# Reading the interface of a minibinder against a TNase-like protein

The target, from a Burkholderiales TNase-like domain-containing protein: MTAFKIAIFLIAASAHPAWAESMKVTRVTDGDTLWVRPAGGGKPVKLRVAGIDAPEICQAGGRAARAALASRVARRTVVVRTHRHDDYGRAVATVHLGGEDMAGWMVAQGHAWSDRYGREGGPYLKLQAQARSAQRGLFADPQALPPRLFRKQHGACHP

The starting minibinder, 73 residues long: EEEEETEEEREEEMIDEERFNDFMELVLEELRLRGFSEEEIEKMTPEEMIRKAAELLGLDEEFYAPFLEYLRR

Computed backbone of the complex, before any changes:
């Protein structure tokens, strides 16, 4: 009887799409990238915050975005839900601090754009519209360059 | 399903020494990038450093106010 190891197969394949992990933030690299370590110990993991695109660290607003995120999350324990890994080995994840969605908070504060695969859109458009209407951060400057265009014009930042 | 948000870890807003020191590294980095010499920085109080870096970064007070409160403890 092939006992449906397939049942295990189905469950295992999608068993933890909502796998939430408590992780300590050990470094904030820029406004949408940070390093975390599992609360129970283990290797550090590089996270890409899902759903937003923050200015590159060498781009106007980039250091401000890093400072804004770090002011909230550095050295704190966050809840991380990993959706996938990208081509650079980063965990693409949602990040919550005390129940607050940090991606949404970054957009609401004007330190990141709502993002859908490098283009306008994505899950935080309402927050972005509110931040833009209030002229917060990046949205006070109508000439602020989306990170996608910055990368196209200037390439990657060099630390 | 309806308890998803209640399972997320709640976290204190308090600043401790480790968090303060991490924030100060960002403050110092900004001052150096903006051309402050080590001698100039050495003459500044931590509050002056924070306020100047925040001004240069364009950060609203809400982002750094907790770190100023730490200095007053």
């Amino acid at each position: 009887m092939t006992a449906f190891k397939i049942a295990i197969f189905l469950i295992a394949a999608s068993a933890h799409p909502a796998w939430a992990e408590s992780m300590k933030v050990t470094r904030v690299t820029d406004g949408d990238t940070l390093w975390v370590r599992p609360a129970g110990g283990g290797k550090p993991v590089k996270l890409r915050v899902a759903g937003i695109d923050a200015p590159e660290i060498c781009q106007a607003g980039g250091r401000a975005a890093r400072a804004a995120l770090a002011s909230r999350v550095a050295r704190r324990t966050v809840v991380v839900r990993t959706h996938r890994h990208d081509d650079y080995g980063r965990a693409v994840a949602t990040v919550h601090l005390g129940g607050e969605d940090m991606a949404g908070w970054m957009v609401a504060q004007g330190h990141a754009w709502s993002d859908r695969y490098g283009r306008e859109g994505g899950p935080y458009l309402k927050l972005q519209a509110q931040a833009r209407s209030a002229q917060r951060g990046l949205f006070a400057d109508p000439q602020a360059l989306p990170p996608r265009l910055f990368r196209k014009q200037h390439g990657a930042c060099h630390p | 399903e309806e308890e998803e948000e209640t399972e997320e870890e709640r976290e204190e807003e308090m600043i401790d020494e480790e968090r303060f020191n991490d924030f100060m590294e960002l403050v110092l980095e900004e001052l150096r990038l903006r051309g402050f010499s080590e001698e100039e920085i050495e003459k500044m109080t931590p509050e002056e450093m924070i306020r100047k870096a925040a001004e240069l970064l364009g950060l609203d007070e809400e982002f750094y106010a907790p770190f100023l409160e730490y200095l007053r403890r």

The site centres on a target helix where R63 and R66 flank the small side chains of A64, A67, A68 and S71. Beyond it, A74 leads into a strand carrying R75 and R76. The binder meets this surface with its first helix, parts of its third and fourth helices, and the loop between those two.

All structures and binding outcomes here are computed, not measured. Each trial makes one or more swaps in the parent, the best design so far. Swaps always name binder residues.

## Trial 1: R19T

R19, in the binder's first helix, hydrogen-bonds to the target backbone at S71 and A74 and lies against R75 and R76. If the parent acquires R19T, which way would predicted binding move?

Sharply downward, most likely. T19 only grazes target A74 and R75, and the binder shifts, losing contacts that include binder L26 against target A67. Threonine probably lacks the reach to do arginine's job.

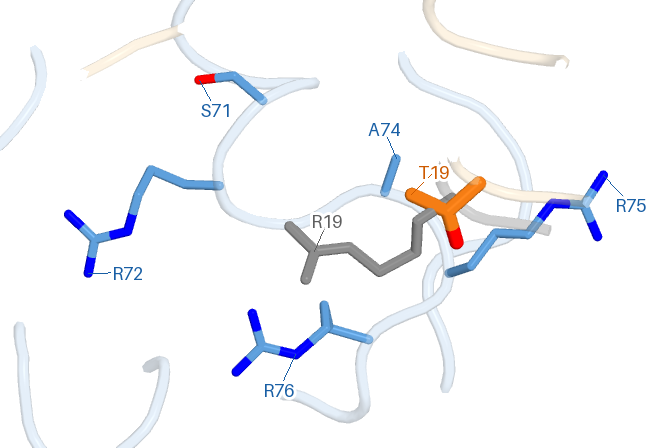
R19T beside target S71, A74, R75 and R76, with the old side chain gray, the new one orange and target residues blue. Only one of the repeated predictions is pictured each time, with dashes for its possible hydrogen bonds; the description keeps to bonds found in a majority of the models.

## Trial 2: R10Y/E11N/L59H

In the binder's first helix, R10 has no lasting partner and E11 forms a salt bridge with target R76. Loop residue L59 rests against target A64. Which direction does modelled binding take with R10Y/E11N/L59H?

Downward, by a long way. H59 hydrogen-bonds to the backbone of target A64 and also meets A68, but neither Y10 nor N11 engages, and binder L26 leaves target R66 and A67. A polar ring may fit poorly among these alanines, though the swaps are not separated here.

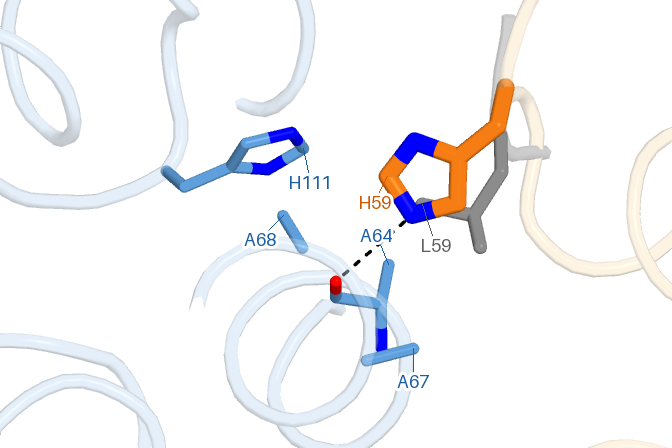
L59H near target A64, A67, A68 and H111.

## Trial 3: E18W/E30Y/R34Q

Along the binder's first helix, E18 pairs with target K24 and R75, E30 pairs with target R63, and R34 brings a like charge near that same arginine. What verdict describes the predicted effect of E18W/E30Y/R34Q on binding?

Decline. The drop is large, and the binder can no longer be placed reliably. Losing acidic partners for a basic surface plausibly outweighs any repulsion relieved by R34Q.

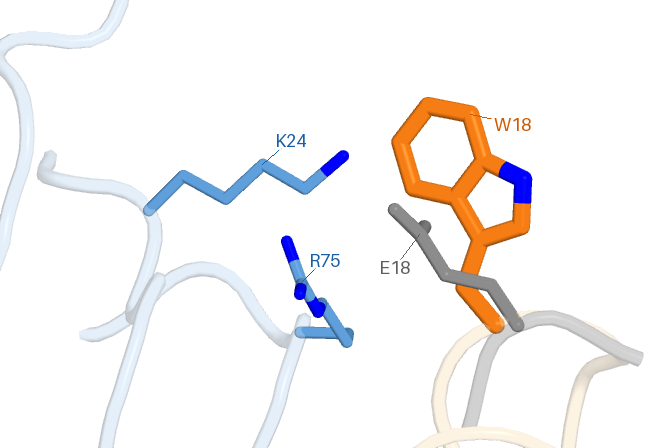
E18W, overlaid on the parent's pose, with target K24 and R75.

## Trial 4: E13L/L59V/F67M

The binder's first-helix E13 brushes target R76, its L59 meets target A64, and its fourth-helix F67 leans on target S71. Would replacing the parent with E13L/L59V/F67M improve expected binding?

No, it is a major setback. The arrangement of the complex is too uncertain to show new contacts. Valine's shorter reach and the loss of the aromatic ring could both contribute.

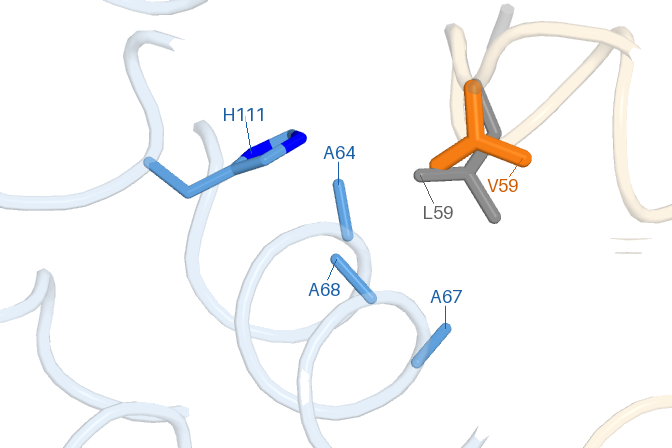
L59V with target A64, A67, A68 and H111.

## Trial 5: E8S/E9L/R19E

E8 and E9, early in the binder's first helix, make no consistent contact, while R19 bonds to the target backbone at S71 and A74. Is E8S/E9L/R19E a predicted gain, loss or wash?

A heavy loss, with no dependable binding geometry. R19E is the natural suspect, since glutamate cannot donate hydrogen bonds to backbone carbonyls, but it is not tested alone.

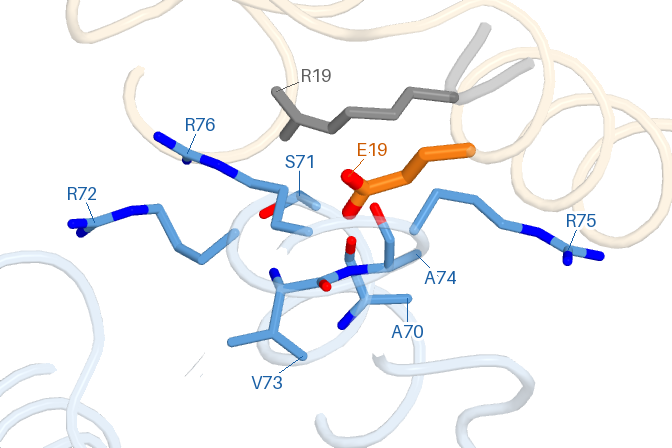
R19E, superimposed on the parent's pose, along target residues A70 to R76.

## Trial 6: E12F/E29D/L57F

In the binder's first helix, E12 makes a backbone hydrogen bond with target R76, and E29 forms a salt bridge with target R66. Third-helix L57 sits against target R63 and A64. Does E12F/E29D/L57F weaken the modelled interaction?

Yes, severely, and no trustworthy placement emerges. Aspartate may fall short of R66, or phenylalanine may crowd the target helix, but there are no contacts to confirm either idea.

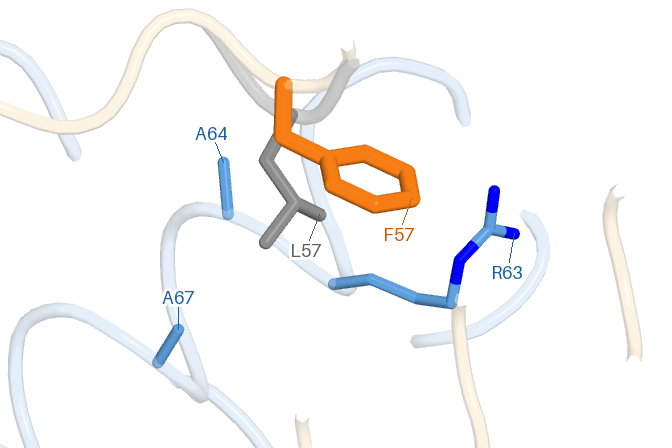
L57F, laid over the parent's pose, with target R63, A64 and A67.

## Trial 7: E4A/D22N/E30D

These swaps all fall in the binder's first helix, where E4 has no regular partner, D22 pairs with target R75, and E30 pairs with target R63. Suppose the parent takes on E4A/D22N/E30D: where would computed binding go?

Far downward, most likely. The binder's position becomes uncertain. Neutralizing D22 and shortening E30 could each undermine a salt bridge, although their shares are unknown.

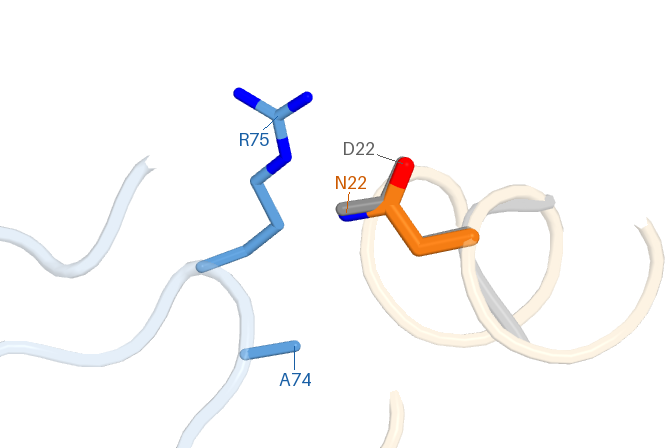
D22N, set on the parent's pose, beside target A74 and R75.

## Trial 8: L59I

The binder's loop touches target A64 through L59. Which direction does predicted binding move with L59I alone?

Downward. I59 still meets A64, so the contacts do not explain the drop. Isoleucine branches closer to the backbone than leucine does, which suggests that shape matters here as well as hydrophobicity.

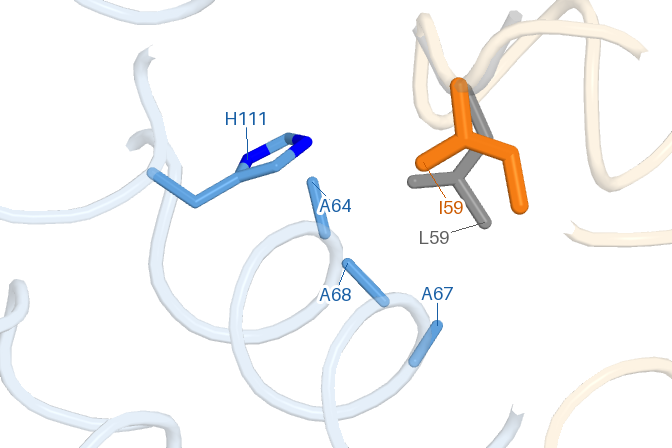
L59I facing target A64, A67, A68 and H111.

## Trial 9: E8T/R19V/L59I

Binder E8 has no stable contact, R19 reaches the target backbone at S71 and A74, and L59 lies on target A64. What is the expected binding consequence of E8T/R19V/L59I?

Decline, and a steep one. T8 remains unengaged, V19 keeps only a contact with target R76, and I59 just skims target A64, A67 and H111. The fall exceeds that of L59I alone, probably because valine cannot replace arginine's hydrogen bonds.

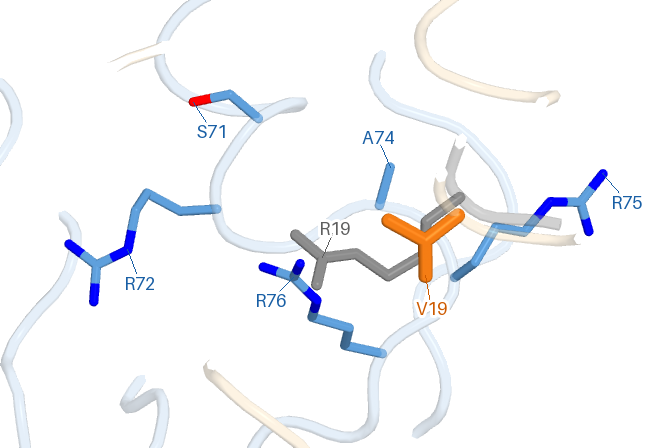
R19V near target S71, A74, R75 and R76.

## Trial 10: E11Q

Binder E11 lies against target R76 and forms a salt bridge with it. Would trading the parent for E11Q improve predicted binding?

No, it is a lateral move, and the starting design remains the parent. Q11 holds no lasting contact, and binder E18 also loses its salt bridge to target K24. Both pairings appear dispensable, perhaps because water competes well for charges at the edge of an interface.

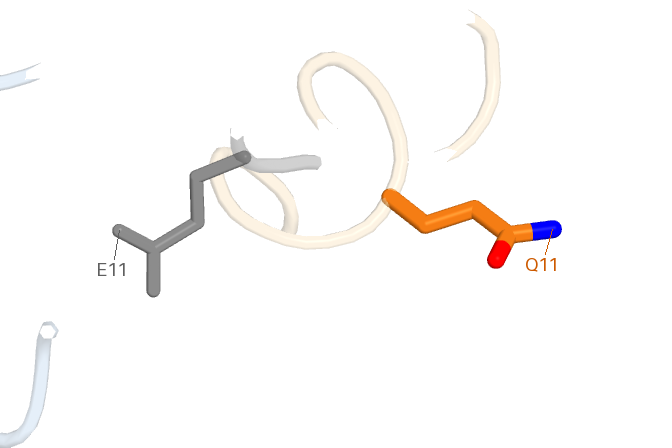
E11Q, with the parent overlaid on the variant's pose and no target residue near enough to draw.

## Trial 11: F67Y

F67, in the binder's fourth helix, rests on target S71. Does F67Y, which adds a hydroxyl to the ring, compute as a gain, a loss or a wash?

A loss. Y67 stays against S71 and adds a hydrogen bond to its backbone, so the contacts offer no clear cause. Taking the hydroxyl out of water may cost more than the bond returns.

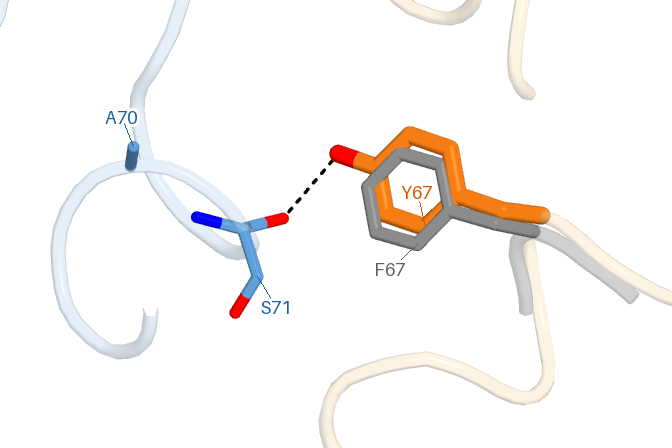
F67Y next to target A70 and S71.

## Trial 12: L57M

L57, in the binder's third helix, contacts target R63 and A64. Does L57M weaken the predicted interaction?

No, the interaction is expected to tighten, and L57M is carried into the new parent. M57 touches only target A64, binder L59 moves from target A64 to A67, and binder E18 lets go of target K24. Flexible, unbranched methionine may let the neighbouring loop settle better on the alanines.

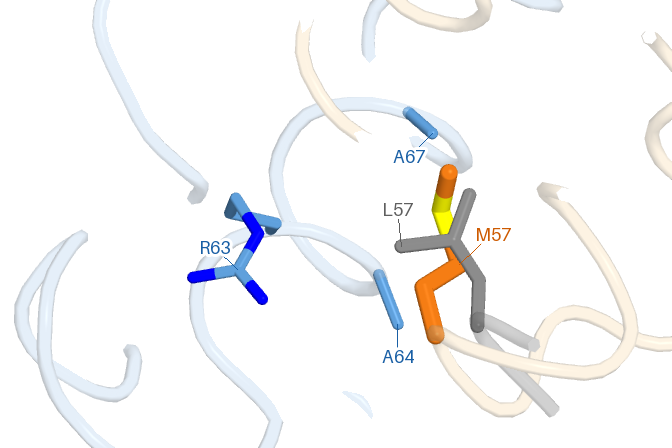
L57M with target R63, A64 and A67.

## Trial 13: R19T

In the M57 parent, R19 still bonds to the target backbone at S71 and A74 and lies along R75 and R76. If this parent acquires R19T, which way would modelled binding move?

Steeply downward, most likely. This time the binder has no reliable position at all. M57 apparently cannot make up for the missing arginine.

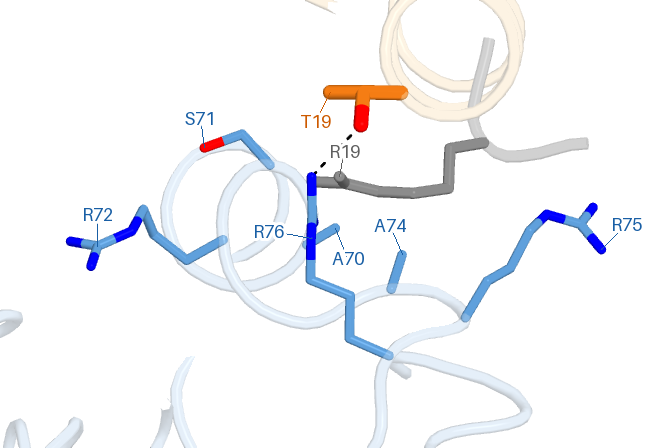
R19T among target A70, S71, A74, R75 and R76.

## Trial 14: L33H

Binder L33, late in the first helix, lies against target R63. Which direction does computed binding move with L33H?

Downward. H33 keeps the contact and adds a hydrogen bond to R63, but binder E18 parts from target R75, and binder M57 and L59 rearrange on the alanines. A nonpolar partner may suit the hydrocarbon stem of R63 better, with the polar ring nudging the rest of the interface.

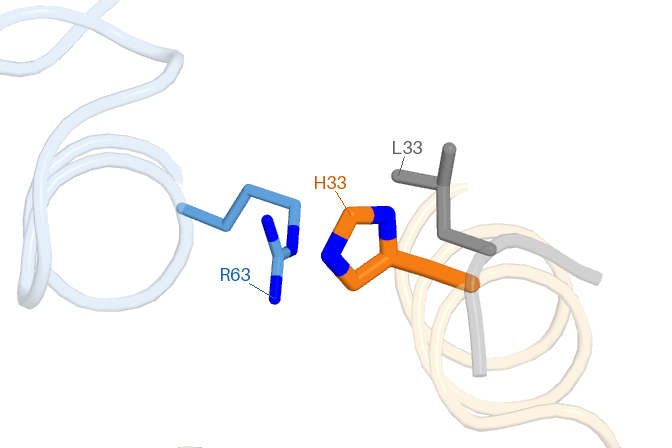
L33H beside target R63.

## Trial 15: I15E/R19T/D60R

Neither I15 in the binder's first helix nor D60 in its loop has a steady partner, whereas R19 bonds to target S71 and A74. Which word sums up predicted binding for I15E/R19T/D60R?

Decline, by a wide margin. E15 grazes target R75, and R60 hydrogen-bonds to the side chain and backbone of target Q109, close to the like charge of R136. T19 bonds to target A74 but not S71, and binder E18 loses its salt bridge with target R75. Given its showing alone, R19T is the likeliest cause.

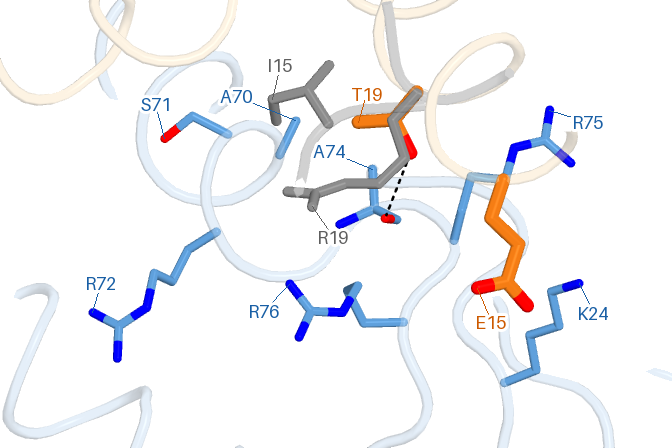
R19T and I15E near target K24, S71, A74, R75 and R76.

## Trial 16: I15E/D22Y/D60R

In the parent, I15 and D60 remain unengaged, while first-helix D22 lies against target R75 in a salt bridge. Would exchanging the parent for I15E/D22Y/D60R improve expected binding?

Yes, an improvement is predicted, and all three swaps are kept. Y22 gives up the salt bridge but spreads across target R27, A70, A74 and R75 and hydrogen-bonds to the backbone of V28. R60 again bonds to target Q109, E15 brushes target R75 and R76, and binder E18 regains target K24.

Tyrosine's broad contact is an appealing explanation, but no variant isolates it. The previous trial shares I15E/D60R yet also lacks R19, which could mask any benefit from that pair.

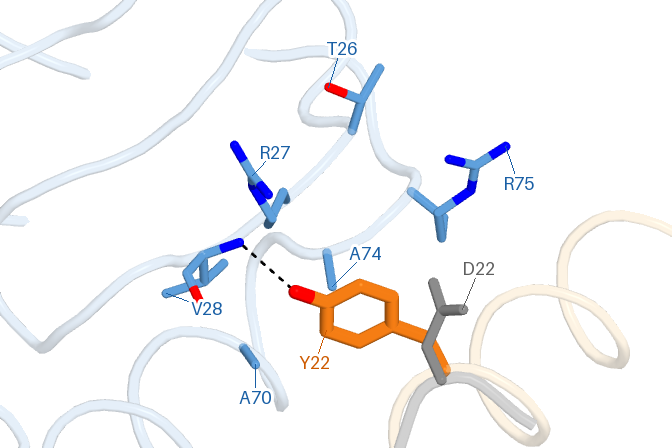
D22Y with target R27, V28, A70, A74 and R75.

## The final design: I15E/D22Y/L57M/D60R

The best design overall has a confidently modelled interface and is predicted to bind far better than the start.

Its sequence: EEEEETEEEREEEMEDEERFNYFMELVLEELRLRGFSEEEIEKMTPEEMIRKAAELMGLREEFYAPFLEYLRR

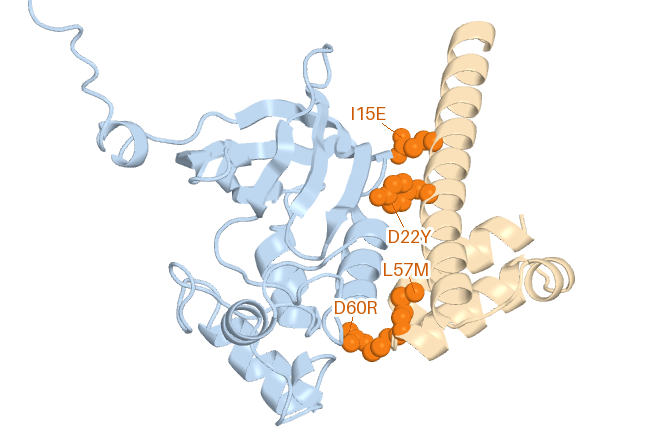
The whole final complex, with the target pale blue, the binder pale orange and side chains that differ from the start as orange spheres.

## What this target wants from a binder

The predictions most clearly favor arginine at binder position 19. Despite the positive charge nearby, it spans the target backbone at S71 and A74, and every variant that replaces it fares far worse. Along the same helix, the favored design keeps glutamates at 18, 29 and 30, facing target R75, R66 and R63 respectively, although these are only tested alongside other swaps. The charge at binder position 11 appears optional.

Against the target helix, the predictions favor nonpolar side chains of particular shapes: leucine at 33 and 59, methionine at 57 and phenylalanine at 67. Binder L26 and F63 also line this face but are never varied. Tyrosine at 22, arginine at 60 and glutamate at 15 are favored as a set.

The predictions argue against shortening residue 19, changing the branching at 59, or removing or shortening several interface acids at once. They also discourage adding polarity at 33 or 67, where a new hydrogen bond comes with weaker modelled binding.